# Fitting a nanobody to a DUF2147 protein

How does a binder grip a surface where greasy side chains sit among charged ones? It must cover the hydrophobic patches while giving nearby polar groups something in return for the water they lose. A site of strands and loops on a DUF2147 domain-containing protein from Pseudomonadota poses this problem to a nanobody.

Target: MKNATRATLLALACALLTPAAWAQSAAGTWKTIDDETKQAKALVQISEGADGQLSGRIVKLFNKPDAVCEKCDGANKGKPINGLTIVWGLKKDGEVWNGGEILDPKSGKVYSAKMKLVDGGSKLEVRGFLGVSLLGRTQVWERQ

Starting nanobody: EVQLVESGGGLVQAGGSLRLSCVASGIISSLNDLAWYRQPPGNERDWVATILGNLILYADSVKGRFTVSRDNAKNTLYLQMNSLEPEDTATYYCWDNDRRIWGQGTLVTVSS

Here is the predicted structure of the unmutated complex.
Amino acid sequence: MKNATRATLLALACALLTPAAWAQSAAGTWKTIDDETKQAKALVQISEGADGQLSGRIVKLFNKPDAVCEKCDGANKGKPINGLTIVWGLKKDGEVWNGGEILDPKSGKVYSAKMKLVDGGSKLEVRGFLGVSLLGRTQVWERQ
Amino acid sequence: EVQLVESGGGLVQAGGSLRLSCVASGIISSLNDLAWYRQPPGNERDWVATILGNLILYADSVKGRFTVSRDNAKNTLYLQMNSLEPEDTATYYCWDNDRRIWGQGTLVTVSS
């Protein structure tokens, strides 16, 4: 009886020490880096839908903030890059999110996408693939 | 229609300070996402600082020297510029990201 009561209190204290579980979500605001210049490019807001899928929308474009997606296809052609959804359809699969796509507004091209939290959840590794090729690009976004 | 008007530019010696203002006028429902940009003579317009809700970000070149703030009662965005350098010489513009509008600009000249 006494040992069970003390163990219960310790278990509650341990449960209160796990707020870091929320830091493991990819949802939030992320600063992106231009692959070529290595300078800050955009802020992307990643949201998690009720089905657990991630989507990401550009909420700030640092340079040329009035730019439009000249090379995009379909509904995105000529659309302002500020406000553009560039990531969608990512589902959690173990320690990664995969199965989604990422749009590059500069080229208008859409790639298969994977994401993984790194550096204790302060950074997001983003990898884009074209077709079945493993010759993709990897970016690291910074949580804001 | 909303208009942005910058003021407070001028000539200042290196090491000096200036405070720029950007006043928004017209029918305004919110001023949530505002930024300062600058265009050095003969160059493209560069990002300086952003205020987005409670998030404040600075370009590396101005971090620690410039401070952005907002007075919602006056619909005004401020840029406090300290420890000015000749490389800070530019026309400074206010940008409203939600409305996609620029101000007219205010010239800052920093002499060595």

Every structure and every effect on binding described here is computed rather than measured. Residues are numbered sequentially along each chain, not by an antibody scheme. Each mutant is made from and compared with the template, meaning the best design so far.

## CDR1

The first mutant, p.Ser30Gly, leaves predicted binding about the same. Neither serine nor glycine at this CDR1 position keeps a lasting contact with the target, so removing the side chain seems to cost little. Ser30 stays.

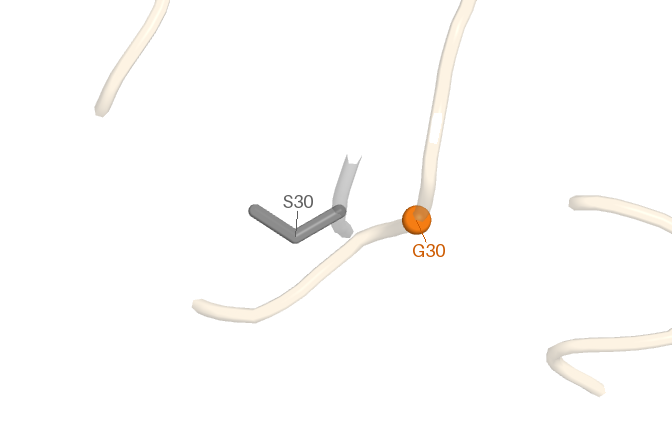
The p.Ser30Gly site, with no target residue near enough to draw; close-ups show the old side chain in gray, the new in orange and target residues in blue. In every panel, a dashed line is a polar contact in that particular model; a bond that most other predictions lack is treated as absent in the text.

## CDR3 and the target's loops

With p.Asn97Tyr, predicted binding is stronger. The CDR3 asparagine hydrogen-bonds to target Asn82 and the backbone of target Val59. Tyrosine instead lies against the target's Lys60 and Asn82 and hydrogen-bonds to its Leu61 backbone, while binder Thr50 shifts from target Lys60 to Phe62. The ring probably helps by adding packing surface while still offering a polar group. This mutant becomes the template.

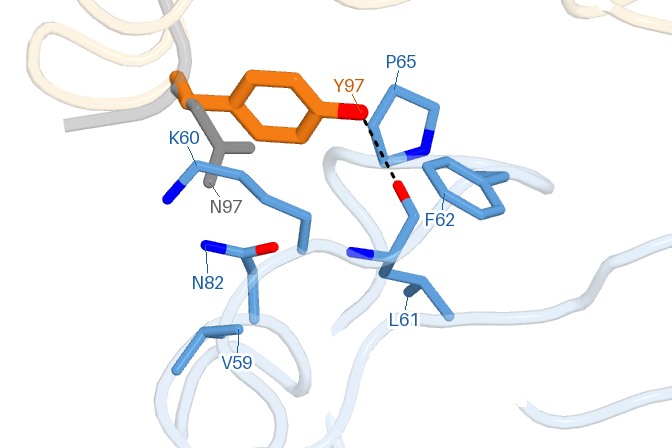
The p.Asn97Tyr edit beside target Val59, Lys60, Leu61 and Asn82.

At the same position, p.Tyr97Lys is predicted to weaken binding greatly. The model finds no reliable arrangement for the complex, so the new contacts are unknown. Losing the ring and placing a positive charge near target Lys60 are both plausible causes. Tyr97 is kept.

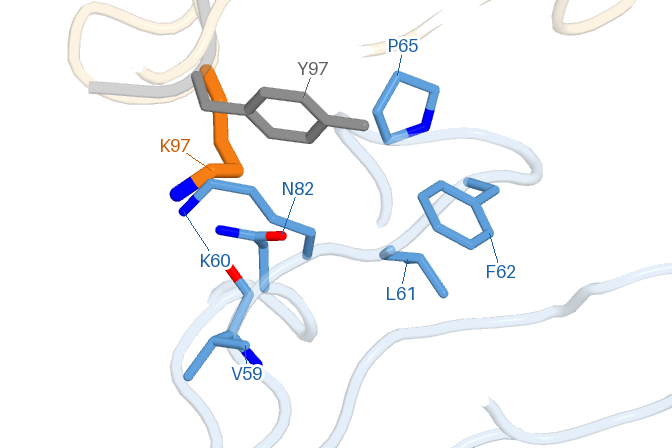
The p.Tyr97Lys edit overlaid on the template's pose, with target Lys60, Leu61 and Asn82.

The p.Trp95Thr mutant is far less likely to bind, by the model, and is dropped. In the template, this CDR3 tryptophan rests against target Pro65 and Asp66. The mutant cannot be placed with confidence, but aromatic faces pair well with proline rings, and threonine is probably too small to substitute.

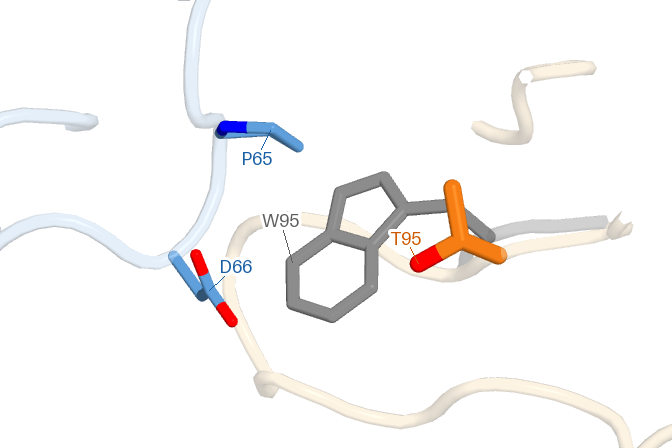
The p.Trp95Thr edit laid onto the template's pose, beside target Pro65 and Asp66.

Further along CDR3, p.Arg100Asp makes predicted affinity much lower. Arginine hydrogen-bonds to the backbone of target Asp66 and lies against that residue and target Pro80. No dependable complex emerges with aspartate, which is shorter and may be repelled by Asp66. Arg100 remains.

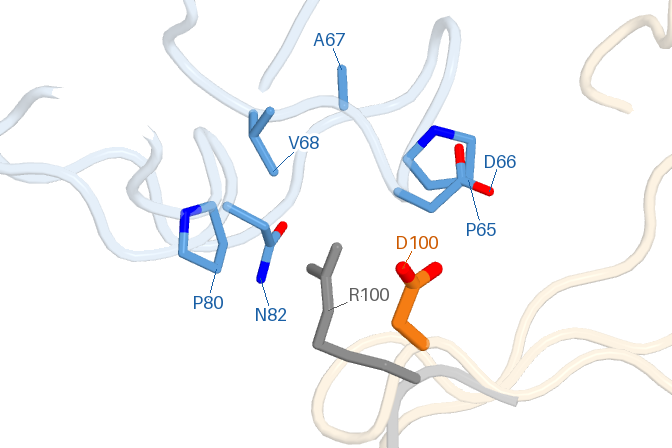
The p.Arg100Asp edit superimposed on the template's pose, near target Asp66 and Pro80.

## CDR2 and the hydrophobic patch

For p.Leu57Arg, predicted binding is far weaker, and the template is unchanged. The CDR2 leucine covers target Leu43 and Phe62. Where arginine would sit is uncertain, but burying its charge against these nonpolar groups, close to target Lys31, is likely to be costly.

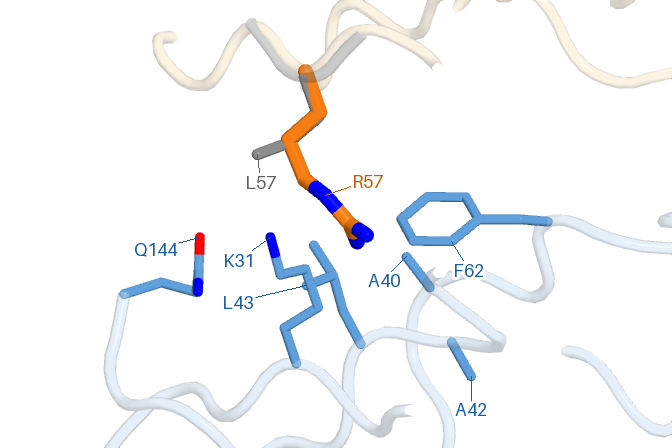
The p.Leu57Arg edit on the template's pose, with target Lys31, Leu43, Phe62 and Gln144.

## Around target Pro65 and Asp66

The p.Trp95Tyr edit is predicted to weaken binding sharply. It keeps an aromatic ring where tryptophan meets target Pro65 and Asp66, yet gives no trustworthy binding geometry. Aromatic character alone seems insufficient, and the larger indole may be what fits. Trp95 stays.

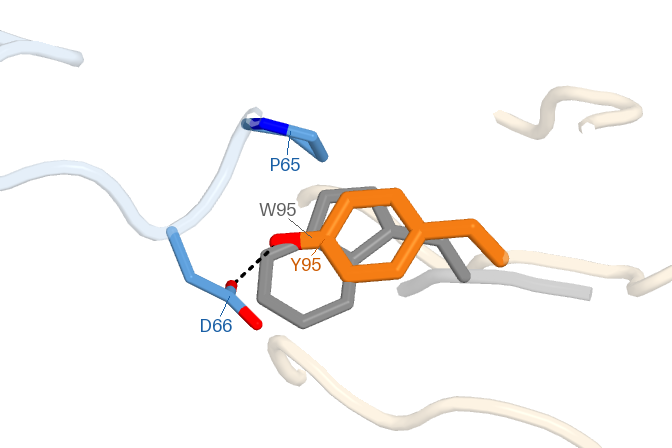
The p.Trp95Tyr edit next to target Pro65 and Asp66.

Predicted affinity is much lower with p.Arg100His, which is set aside. Its contacts cannot be read reliably, but histidine is shorter than arginine and mostly neutral, so it may fail to span target Asp66 and Pro80. Together with the aspartate mutant, this suggests that reach, positive charge or both matter here.

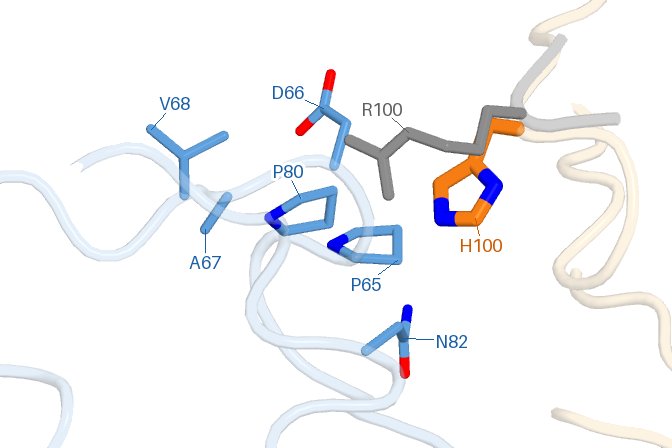
The p.Arg100His edit with target Pro65, Asp66 and Pro80.

## From target Lys60 to Pro65

In CDR1, p.Asp33Gln makes the nanobody far less likely to bind, by the model. Aspartate sits against target Lys60 and forms a salt bridge with it. Glutamine is longer and neutral, and although its complex is unresolved, the missing charge pair is a reasonable explanation. Asp33 is retained.

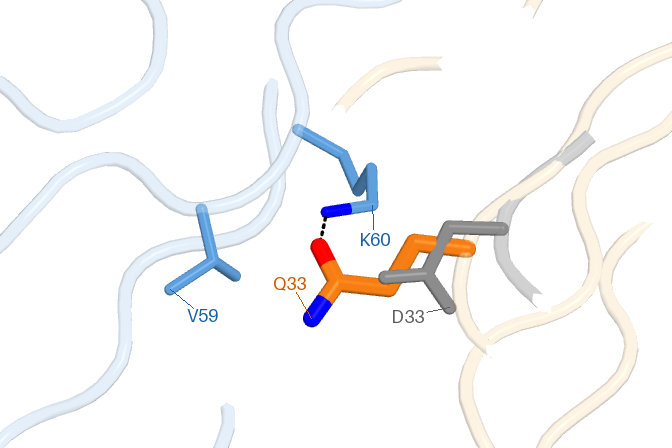
The p.Asp33Gln edit beside target Val59 and Lys60.

With p.Tyr97Met, predicted binding is much weaker, so tyrosine stays. The model settles on no convincing complex. Methionine offers hydrophobic bulk, but it probably cannot reproduce the flat ring's fit against target Lys60 and Asn82, and it has no hydroxyl to offer the target's Leu61 backbone.

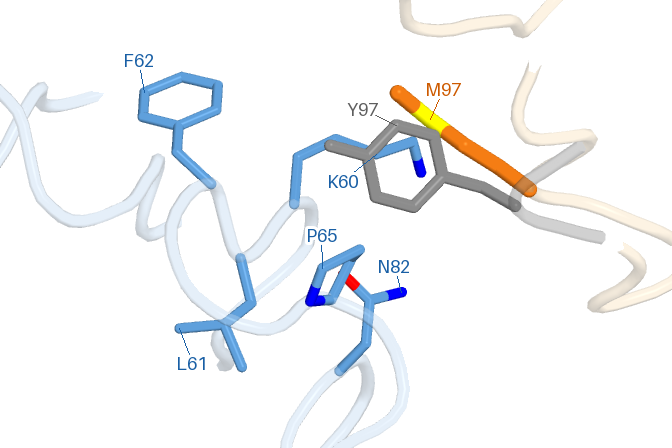
The p.Tyr97Met edit overlaid on the template's pose, near target Lys60, Leu61 and Asn82.

The p.Trp95Lys mutant has far lower predicted affinity and is discarded. Lysine could in principle pair with target Asp66, but no credible structure supports that idea. As with threonine and tyrosine, the likely loss is the broad indole surface against target Pro65 and Asp66.

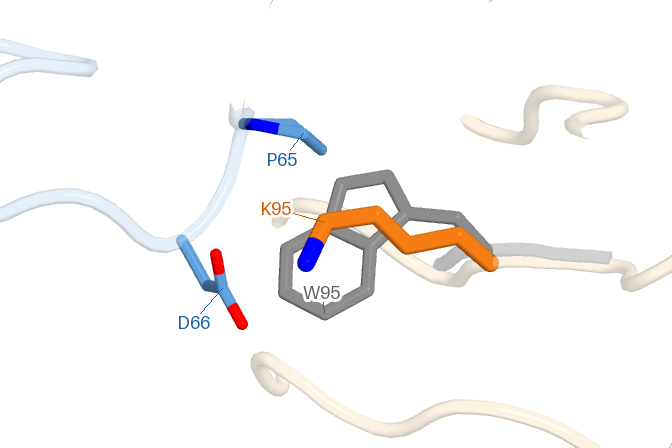
The p.Trp95Lys edit placed on the template's pose, with target Pro65 and Asp66.

## Where CDR1 and CDR2 meet the strands

In CDR2, p.Leu52Ile is predicted to strengthen binding. Leucine touches target Leu43 in the template, whereas isoleucine leans on target Lys60. Branching closer to the backbone may suit the hydrocarbon stem of that lysine, though the exchange of contacts does not by itself explain the gain. Ile52 joins Tyr97 in the template.

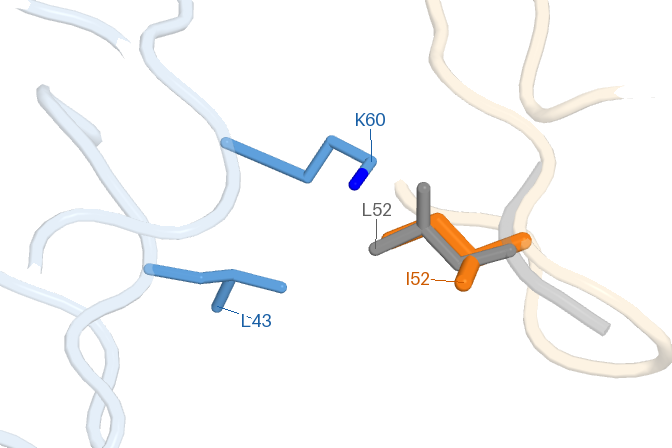
The p.Leu52Ile edit with target Leu43 and Lys60.

On this template, p.Asp33Asn gives much weaker predicted binding. Asparagine still hydrogen-bonds to target Lys60, but the salt bridge and packing there disappear, and binder Thr50 loses contact with target Phe62. Since asparagine and aspartate are nearly the same shape, the comparison points to charge as the important feature. Asp33 stays.

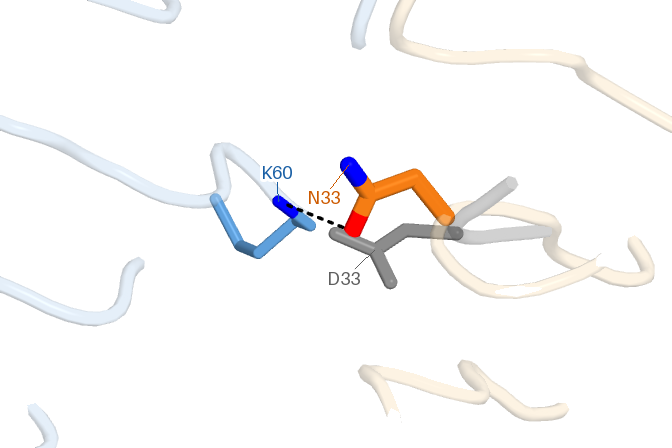
The p.Asp33Asn edit beside target Lys60.

The p.Asp33Tyr mutant is much less likely to bind, by the model, and is not kept. Its placement is too uncertain to interpret. Like glutamine and asparagine, tyrosine cannot form the salt bridge with target Lys60, and its bulk may add crowding.

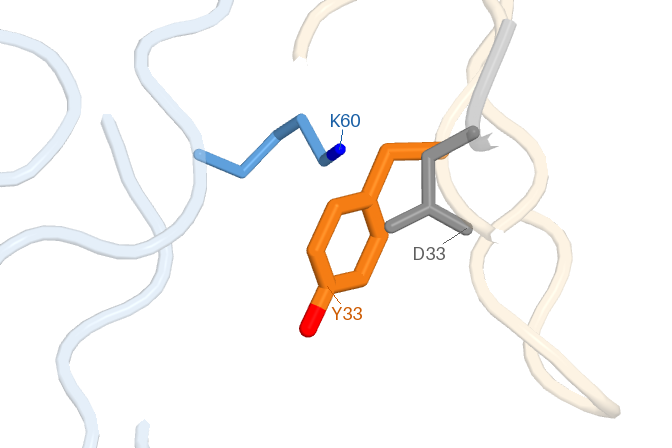
The p.Asp33Tyr edit next to target Lys60.

Predicted affinity is higher with p.Leu57Tyr. Tyrosine preserves leucine's contacts with target Leu43 and Phe62, extends to target Lys31 and Gln144, and hydrogen-bonds to the latter. Elsewhere, the backbone of binder Asp60 gains a hydrogen bond to target Gln39, and binder Tyr97 now touches target Pro65. Unlike arginine, an uncharged ring with a polar tip seems to suit both the greasy patch and its rim. Tyr57 enters the template.

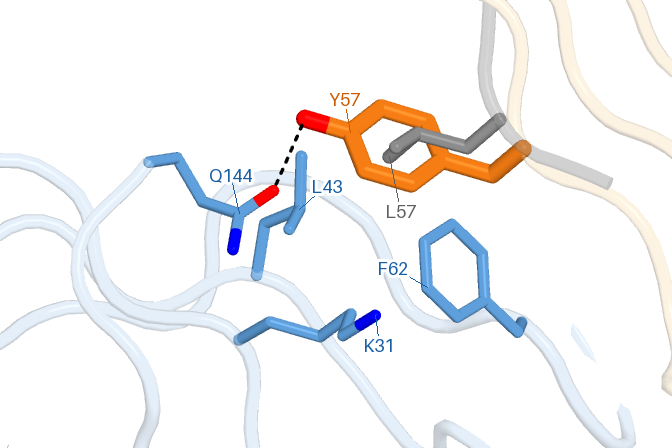
The p.Leu57Tyr edit among target Lys31, Leu43, Phe62 and Gln144.

## CDR3 beside target Asn82

The p.Tyr97Ser edit is predicted to weaken binding. Serine hydrogen-bonds to target Lys60 and Asn82, but gives up the ring's packing against those residues and target Pro65, along with the bond to the target's Leu61 backbone. The backbone of binder Trp47 gains a hydrogen bond to target Asn63, while binder Asp33 loses its packing against Lys60. The new polar contacts apparently do not repay these losses, and Tyr97 remains.

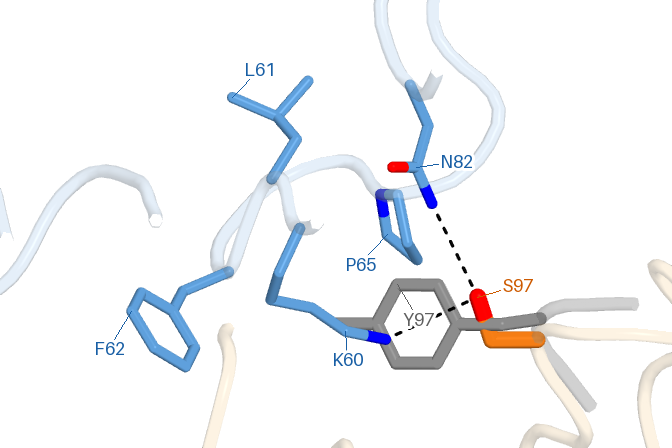
The p.Tyr97Ser edit with target Lys60, Leu61, Pro65 and Asn82.

## The whole interface

The best design is p.Leu52Ile + p.Leu57Tyr + p.Asn97Tyr. Its predicted binding is much stronger than that of the starting nanobody, although confidence in the modelled interface is only moderate.

Final nanobody: EVQLVESGGGLVQAGGSLRLSCVASGIISSLNDLAWYRQPPGNERDWVATIIGNLIYYADSVKGRFTVSRDNAKNTLYLQMNSLEPEDTATYYCWDYDRRIWGQGTLVTVSS

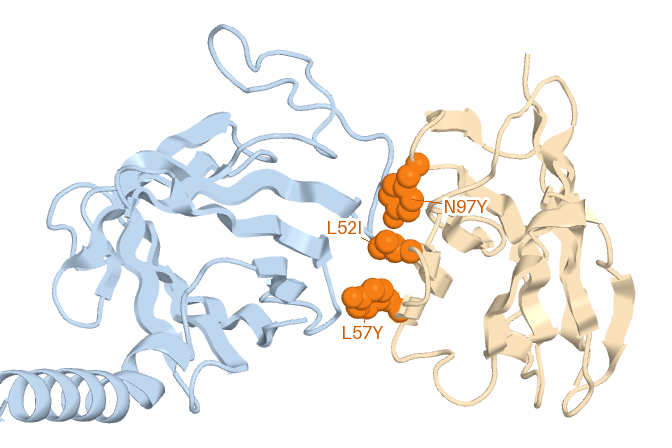
The final complex, with the target in pale blue, the binder in pale orange and side chains that differ from the start as orange spheres.

The predictions favor a binder that surrounds target Lys60 with a negative charge from Asp33 and packing from Ile52 and Tyr97. They favor the large indole of Trp95 against target Pro65 and Asp66, and the long, positive Arg100 reaching target Asp66 and Pro80. At binder positions 57 and 97, tyrosine does best among the residues tried, probably because it combines packing with hydrogen bonding.

The binder's Tyr37, Trp47 and Thr50 also meet target Phe62, its Trp102 meets target Pro65 and Asp66, and its Asp60 meets target Gln39, but no mutant tests these positions.

The model disfavors neutral replacements at binder position 33, smaller side chains at 95, aspartate or histidine at 100, arginine at 57, and lysine, methionine or serine at 97. Even swaps that look conservative, such as aspartate to asparagine or tryptophan to tyrosine, can carry a large predicted cost against this target.